Interviewer: The target is the bacterial 23S rRNA (guanosine(2251)-2'-O)-methyltransferase RlmB: MVKNKVHNKNIRKDNIFQVHGYNNCLPLLKKSQYEIIRIDILDQKKDYFASTVDFQKYSHCLRLLNKNDFYNKHESIRSQGIVVQFKGPIIKEIRNYKAVNSNSCLLILDNIEDPQNVGQIIRTAECAGINGIVFPSHNSFKVSNTIINVSQGAFLNMPLYEVTNISTTILDLKKNDHWVIGIENSIEAKLWSQLDYTGHIAIVVGSEGKGIRKKVIEHCDFLGNIPMQGDVNSLNVSAAVSAILFERLRQIKFKG

The starting nanobody, numbered sequentially along its chain, is: QVQLVETGGGLVQPGGSLRLSCTASGFTFSDYAMNWVRQAPGKGLEWLSGILARGSSAYYADSVKGRFTISRDNAKNTLYLQMNSLQPDDTAVYFCARLRRPYYPGGKGYWGQGTQVTVSS

Computed backbone of the complex, before any changes:
């Protein structure tokens, strides 16, 4: 049947993405770097959106849809009465990355594939104020409507860097004055809260089951572990990222 | 082959200062973070300080923070450790090292021969 196939294929074609809901759509429409292809607004909510969306600016691509047309077109998503299609580069290239501030952090995602976790990680990273997220082109997630919608608008402010090889990227970061910290349960790992997250750093996290690939671990300068007190022996990767990035923020704001 | 040669050790009185140097060869010095590690008589290795490849940031063990300063001159392939307010328990052999993981200096890395620092009256 056509519905599911069309929805999935639109995710990757021609850098066209679709977001829905207030938190994704309203900030997007205030940015200038994205080409807005279409704005669908539920006609019943037109007065609500008129105060936050410039209907004149978007008159060429904005449509007010009645209830039947809107929900027939946008069934299976929780739109809150607004859906926006846009075009523009979400993925950026990274070369000779040089931190310009005294504190800088890149988050490197090794072998992370679940779109829900990735979207939540992007949201957390934006809230924690880090400088970007690095991920590999293989054995990894692909940027999708699911990921960007789960991020709740955070993708607009969080650079996403796709790289061919994480190990090479780490070596380049080290040559450009970065310490690289791997979050890994191993005998070499220090307690996560005892590591120094200030200065120019990159933090590497891996999947819950497989962790960070051995080749990537070999290039990390420091290893940290998050200890667990309960009977469950693994932490969701999005939760682990939250713990690490907010410990970093604590160190920057309160430790010095 | 990688070579690291420390100089500047010696005898110093408590409260005194000393500056150690380490000349590096056999690798592109400016591509690597560098470290100082010490070993007191009868004790294990203690990581003291590290500095990033371009020198933008330096890290210190709590035992030496505020008293020791690491620096580097990439044009001269030289690493430095300025040691102030020295006390008798700073007596040790001091090593320059290119470490794989700074917090675990017994791991893989390249080491100099060490230079003796003795702090006594």
């Amino acid at each position: 049947m056509v519905k599911n196939k069309v929805h999935n294929k639109n995710i990757r074609k021609d850098n066209i993405f679709q977001v829905h809901g207030y938190n994704n759509c309203l900030p997007l429409l205030k940015k200038s770097q994205y080409e807005i292809i279409r704005i669908d607004i539920l006609d019943q909510k037109k007065d609500y959106f008129a105060s936050t969306v410039d209907f004149q600016k978007y008159s060429h691509c904005l449509r007010l849809l009645n209830k039947n047309d809107f929900y027939n077109k946008h069934e299976s998503i929780r739109s809150q009465g607004i859906v926006v299609q846009f075009k523009g580069p979400i993925i950026k290239e990274i070369r000779n990355y040089k931190a310009v501030n005294s504190n800088s952090c890149l988050l490197i995602l090794d072998n992370i594939e679940d779109p829900q976790n990735v979207g939540q990680i992007i949201r957390t990273a934006e809230c924690a104020g880090i400088n970007g997220i690095v991920f590999p082109s293989h054995n990894s997630f692909k940027v999708s409507n699911t990921i960007i919608n789960v991020s709740q608008g955070a993708f607009l402010n969080m650079p996403l860097y796709e790289v061919t090889n994480i190990s090479t990227t780490i070596l380049d970061l080290k040559k450009n004055d970065h310490w690289v910290i791997g979050i890994e349960n191993s005998i070499e790992a220090k307690l996560w809260s005892q590591l120094d997250y200030t200065g120019h750093i990159a933090i590497v996290v891996g999947s819950e089951g497989k962790g960070i690939r051995k080749k990537v671990i070999e290039h990390c300068d420091f290893l940290g572990n998050i200890p667990m007190q309960g009977d469950v022996n693994s932490l969701n990767v999005s939760a682990a990222v939250s713990a690490i990035l907010f410990e970093r923020l604590r160190q920057i704001k309160f430790k010095g | 082959q990688v070579q690291l040669v420390e100089t500047g050790g010696g005898l110093v009185q408590p409260g005194g200062s000393l500056r150690l140097s380490c000349t590096a060869s056999g690798f592109t010095f400016s591509d690597y973070a560098m470290n100082w590690v010490r070993q007191a008589p009868g004790k294990g290795l203690e990581w003291l300080s590290g500095i990033l490849a371009r020198g933008s940031s330096a890290y210190y063990a709590d035992s030496v923070k505020g008293r020791f300063t690491i620096s580097r001159d990439n044009a001269k392939n030289t690493l430095y450790l300025q040691m102030n307010s020295l006390q008798p328990d700073d007596t040790a052999v001091y090593f320059c090292a290119r470490l794989r993981r700074p917090y675990y200096p017994g791991g893989k890395g390249y080491w100099g021969q060490g230079t003796q620092v003795t702090v006594s009256s």

Designer: Every structure and binding effect here is computed, not measured.

Interviewer: The first trial makes Ile51His, Leu52Val and Tyr104Trp in the nanobody. What happens?

Designer: In CDR2, Ile51 grazes the target's Trp179, while Leu52 rests against target Asp177, His178 and Trp179. In CDR3, Tyr104 lies on target Glu188. The combination is predicted to impair binding. No reliable bound structure emerges, so contacts cannot explain why.

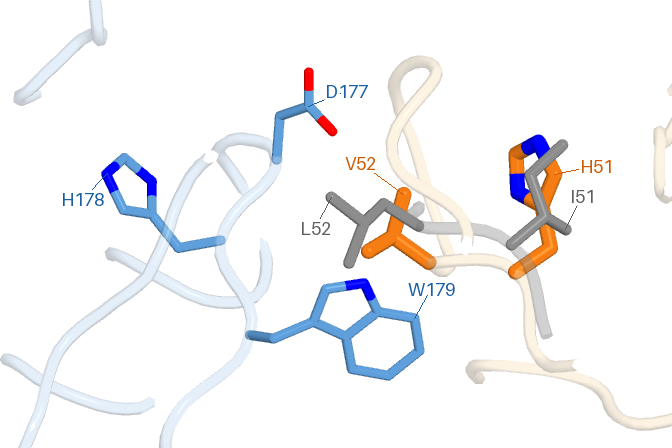
Leu52Val and Ile51His beside target Asp177, His178 and Trp179, with old side chains gray, new ones orange and target residues blue. Here and below, any dashes link polar atoms that lie close in one sampled model; the text counts only contacts that most of the models share.

Interviewer: What about Leu52Asn, Tyr103Phe and Tyr104Asn?

Designer: Besides changing positions 52 and 104 again, this replaces Tyr103, which contacts target Lys190, Leu195 and Phe222. The variant scores below the starting design, with an uncertain placement. The small, polar asparagines may give up useful packing.

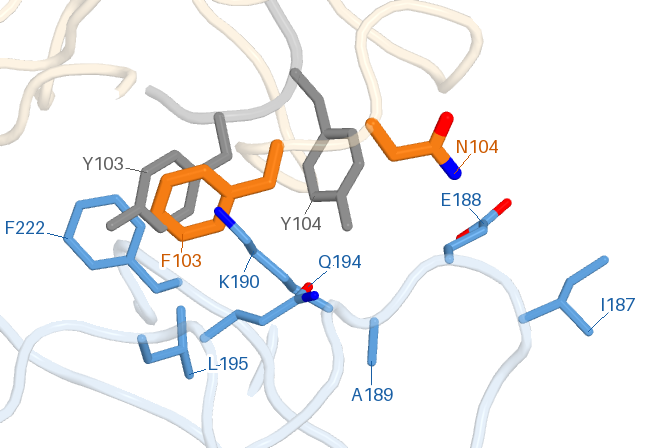
Tyr103Phe and Tyr104Asn near target Glu188, Lys190, Leu195 and Phe222.

Interviewer: And Arg101Tyr with Tyr103Trp?

Designer: The binder's Arg101 forms a salt bridge with target Glu188, hydrogen-bonds to the Ile217 backbone and touches Leu223. Predicted affinity decreases sharply for the pair. The new contacts are unresolved, but tyrosine cannot supply arginine's positive charge, and tryptophan may crowd the site near target Phe222.

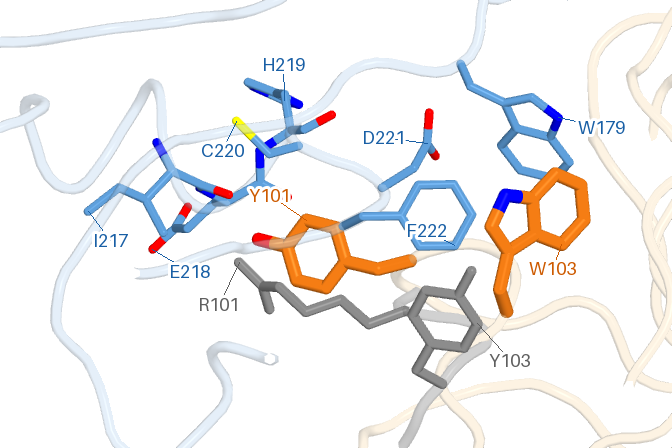
Arg101Tyr and Tyr103Trp, overlaid on the earlier pose, near target Ile217, Glu218 and Phe222.

Interviewer: How do Gly55Ile, Tyr59Phe and Pro102Asp fare?

Designer: Gly55 skims target Asp177. Tyr59 leans on target Trp179 and Asp196 and hydrogen-bonds to the Thr198 backbone, while Pro102 meets target Trp179, Asp221 and Phe222. The calculation strongly disfavors this set and gives no dependable pose. Losing the tyrosine hydroxyl or putting an acid beside target Asp221 could contribute.

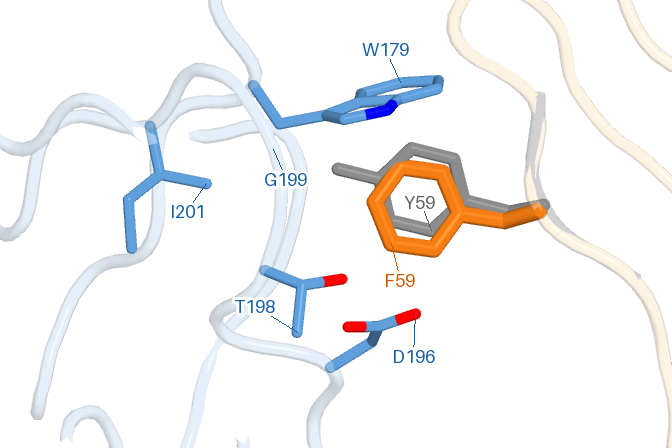
Tyr59Phe, overlaid on the earlier pose, near target Trp179, Asp196 and Thr198.

Interviewer: What comes of Ala33Thr, Leu52Val and Tyr103Asp?

Designer: Ala33, in CDR1, shares target Trp179 with Leu52, and Tyr103 covers target Phe222. These mutations are predicted to impair binding. The geometry is unclear, though aspartate may be a poor partner for the target's nonpolar Leu195 and Phe222.

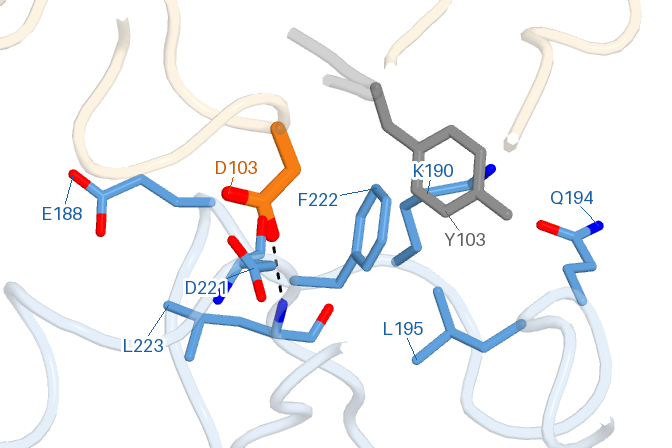
Tyr103Asp beside target Lys190, Leu195 and Phe222.

Interviewer: And Leu52Asn, Arg54Lys and Tyr103Phe?

Designer: Two mutations recur, joined by one at Arg54, which lies against target Asp177 and hydrogen-bonds to it through its own backbone. This scores far below the starting design. Lysine keeps the charge, and without a trustworthy pose the size of the drop is unexplained.

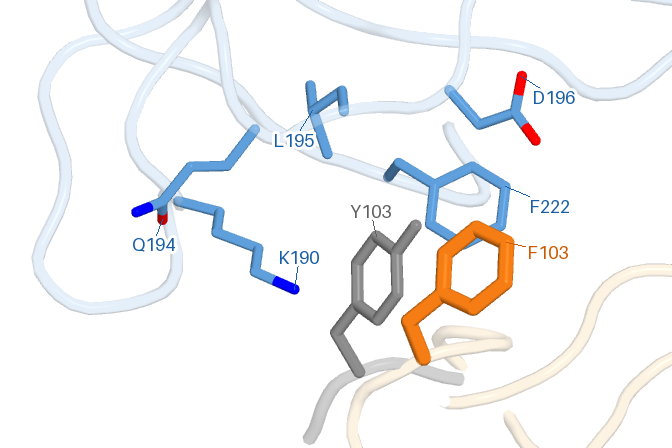
Tyr103Phe, overlaid on the earlier pose, near target Lys190, Leu195 and Phe222.

Interviewer: What do Arg54Asn, Gly55Asp and Tyr59Ile do?

Designer: Arg54 and Gly55 sit by target Asp177, and Tyr59 spans target Trp179, Asp196 and Thr198. Predicted affinity decreases greatly, with no clear bound arrangement. A more negative loop might repel Asp177, and isoleucine lacks tyrosine's ring and hydroxyl.

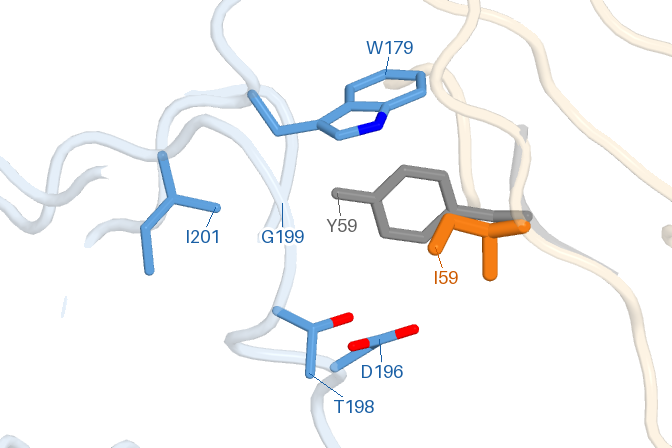
Tyr59Ile, overlaid on the earlier pose, near target Trp179, Asp196 and Thr198.

Interviewer: How about Arg101Pro with Pro102Leu?

Designer: Arg101 supplies the salt bridge to target Glu188, and Pro102 touches the target's Trp179 and Phe222 rings. The pair is heavily disfavored by the calculation. Its contacts are uncertain, but removing the charge and shifting the proline may disrupt both the attraction and the shape of CDR3.

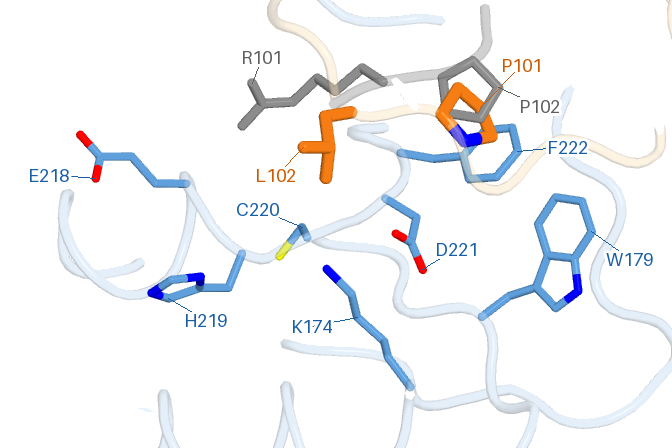
Arg101Pro and Pro102Leu near target Trp179, Asp221 and Phe222.

Interviewer: What happens with Leu52Ser, Ala53Gln and Tyr104Phe?

Designer: Leu52 covers target Asp177 through Trp179, Ala53's backbone hydrogen-bonds to Asp177, and Tyr104 rests on target Glu188. This set is predicted to improve binding and becomes the current lead.

Ser52 hydrogen-bonds to target Asp177 and still touches Trp179. Gln53 keeps the backbone bond and reaches target Lys175, while Phe104 stays on Glu188. Elsewhere, binder Ser57 gains a hydrogen bond to Trp179, Tyr59 bonds to the target's Asp196 backbone and touches Phe222, and binder Pro102 leaves Trp179. A small hydroxyl-bearing residue may let CDR2 settle around Asp177, though no single mutation can take the credit.

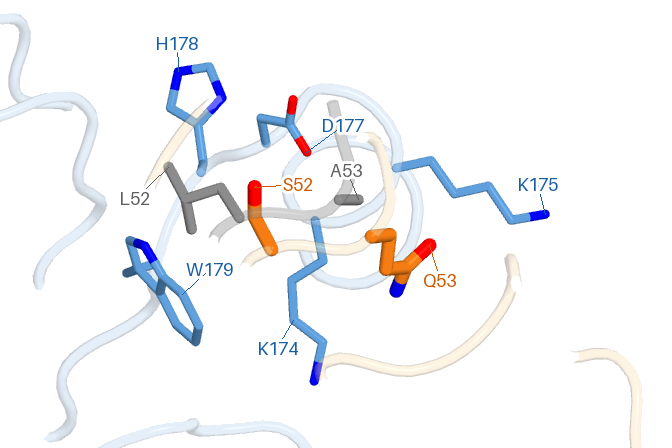
Leu52Ser and Ala53Gln beside target Lys175, Asp177 and Trp179.

Interviewer: From that lead, what about Gln53Gly and Phe104Asn?

Designer: Gln53 contacts target Lys175 and Asp177, and Phe104 lies on Glu188. The variant scores far below the current lead and cannot be placed reliably. Glycine may loosen CDR2, while asparagine removes a broad packing surface.

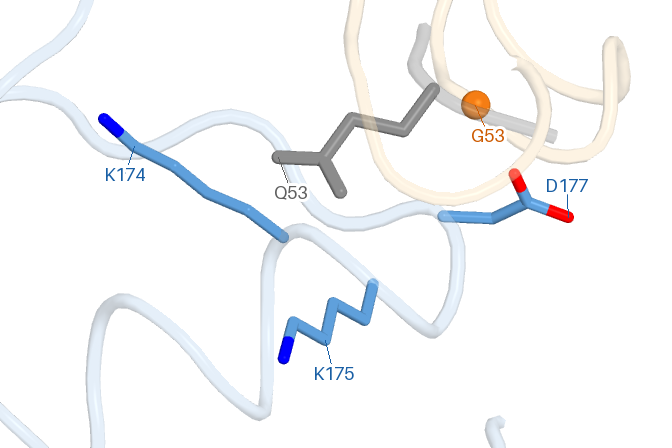
Gln53Gly near target Lys174, Lys175 and Asp177.

Interviewer: And Ser57Ile with Arg101Lys?

Designer: Ser57 hydrogen-bonds to target Trp179. Arg101 now pairs with target Glu188, bonds to the Ile217 and Cys220 backbones, and touches Asp221 and Leu223. The mutations are predicted to impair binding severely. No firm pose results, but isoleucine has no hydroxyl, and lysine probably cannot bridge those partners as arginine's branched tip does.

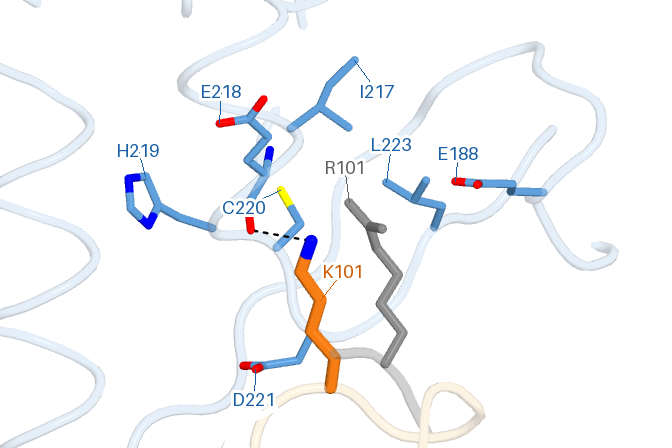
Arg101Lys among target Glu188, Ile217, Cys220 and Leu223.

Interviewer: How do Ser52Tyr and Ser56Met compare?

Designer: Both serines hydrogen-bond to target Asp177, Ser56 through backbone and side chain alike. Predicted affinity decreases. Tyr52 lies against target Asp177, His178 and Trp179 and bonds to the Trp179 backbone, but Met56 hardly reaches Asp177, and binder Ala33 loses Trp179. The added bulk apparently does not repay the lost hydrogen bonds.

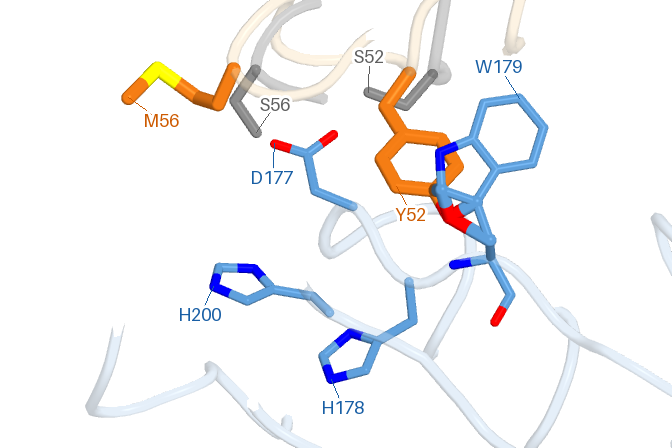
Ser52Tyr and Ser56Met beside target Asp177, His178 and Trp179.

Interviewer: What of Ser52Asp, Gly55Ile and Tyr103Trp?

Designer: Ser52 bonds to target Asp177, Gly55 brushes it, and Tyr103 contacts target Lys190 and Phe222. This trial is strongly disfavored by the calculation, leaving the pose undetermined. Repulsion between binder Asp52 and target Asp177 is plausible, as is crowding from the larger residues.

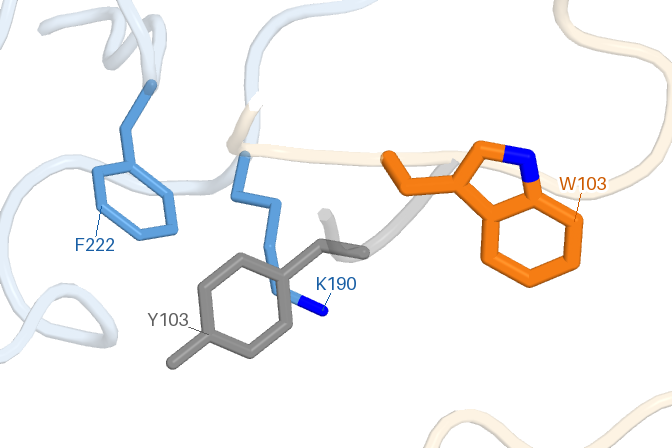
Tyr103Trp, overlaid on the earlier pose, near target Lys190 and Phe222.

Interviewer: And Arg100Lys with Tyr103Asn?

Designer: In the current lead, CDR3's Arg100 only grazes target Glu188 and Glu218, while Tyr103 rests on Lys190 and Phe222. The pair scores above that lead, and both mutations carry forward. Lys100 settles against target Glu218, and Asn103 keeps the contact with Phe222. Lysine may fit that acidic neighbor better, and position 103 seems not to need a ring, but the two effects are not separated.

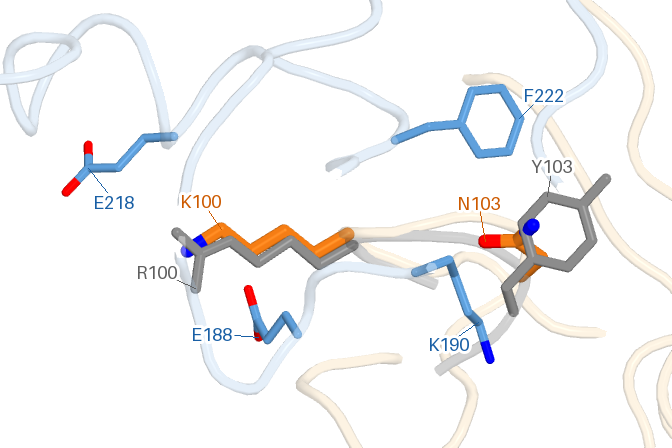
Arg100Lys and Tyr103Asn near target Glu188, Lys190, Glu218 and Phe222.

Interviewer: What does Pro102Val do?

Designer: Pro102 at this point sits against target Phe222. Predicted affinity increases, so valine joins the current lead. Val102 keeps that contact and forms a backbone-to-backbone hydrogen bond with target Asp221. Proline lacks a backbone NH, so supplying one is a likely reason. Binder Arg54 also gains packing against target Lys175, as does Arg101 against target Glu188 and Ile217.

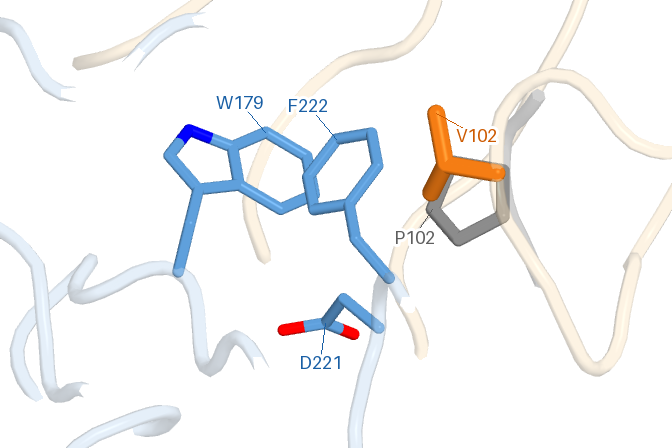
Pro102Val beside target Trp179, Asp221 and Phe222.

Interviewer: Which design is best overall?

Designer: The one carrying Leu52Ser, Ala53Gln, Arg100Lys, Pro102Val, Tyr103Asn and Tyr104Phe. It scores far above the start, with moderate confidence in its predicted interface. Its sequence is: QVQLVETGGGLVQPGGSLRLSCTASGFTFSDYAMNWVRQAPGKGLEWLSGISQRGSSAYYADSVKGRFTISRDNAKNTLYLQMNSLQPDDTAVYFCARLKRVNFPGGKGYWGQGTQVTVSS

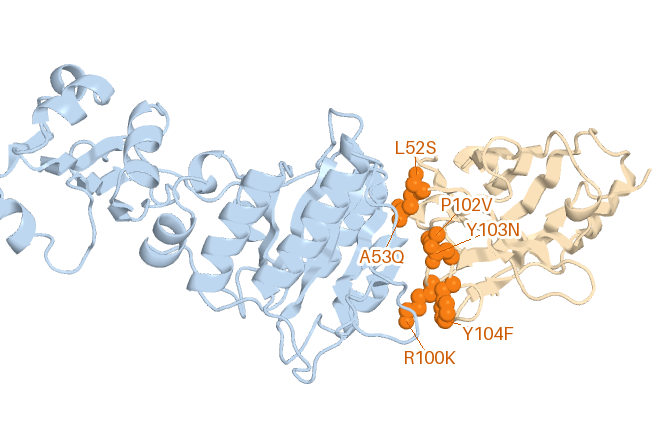
The final complex, with the target pale blue, the binder pale orange and side chains that differ from the start as orange spheres.

Interviewer: What does this target want from a binder?

Designer: In CDR2, the predictions favor hydrogen bonding around target Asp177, from small serines at 52 and 56 and the backbones of Gln53 and Arg54. Binder Ala33, Ser57 and Tyr59 surround target Trp179. In CDR3, they favor arginine at 101 for target Glu188 and the Ile217 and Cys220 backbones, valine at 102 for target Asp221 and Phe222, and phenylalanine at 104 against Glu188. Asparagine suffices at 103, at least alongside Lys100.

They disfavor combinations that replace Arg101 or Tyr59, or put acidic or bulky side chains at 52 or 55, near target Asp177. Only Pro102Val appears as a lone mutation, so the other preferences are inferred from grouped changes and modelled contacts.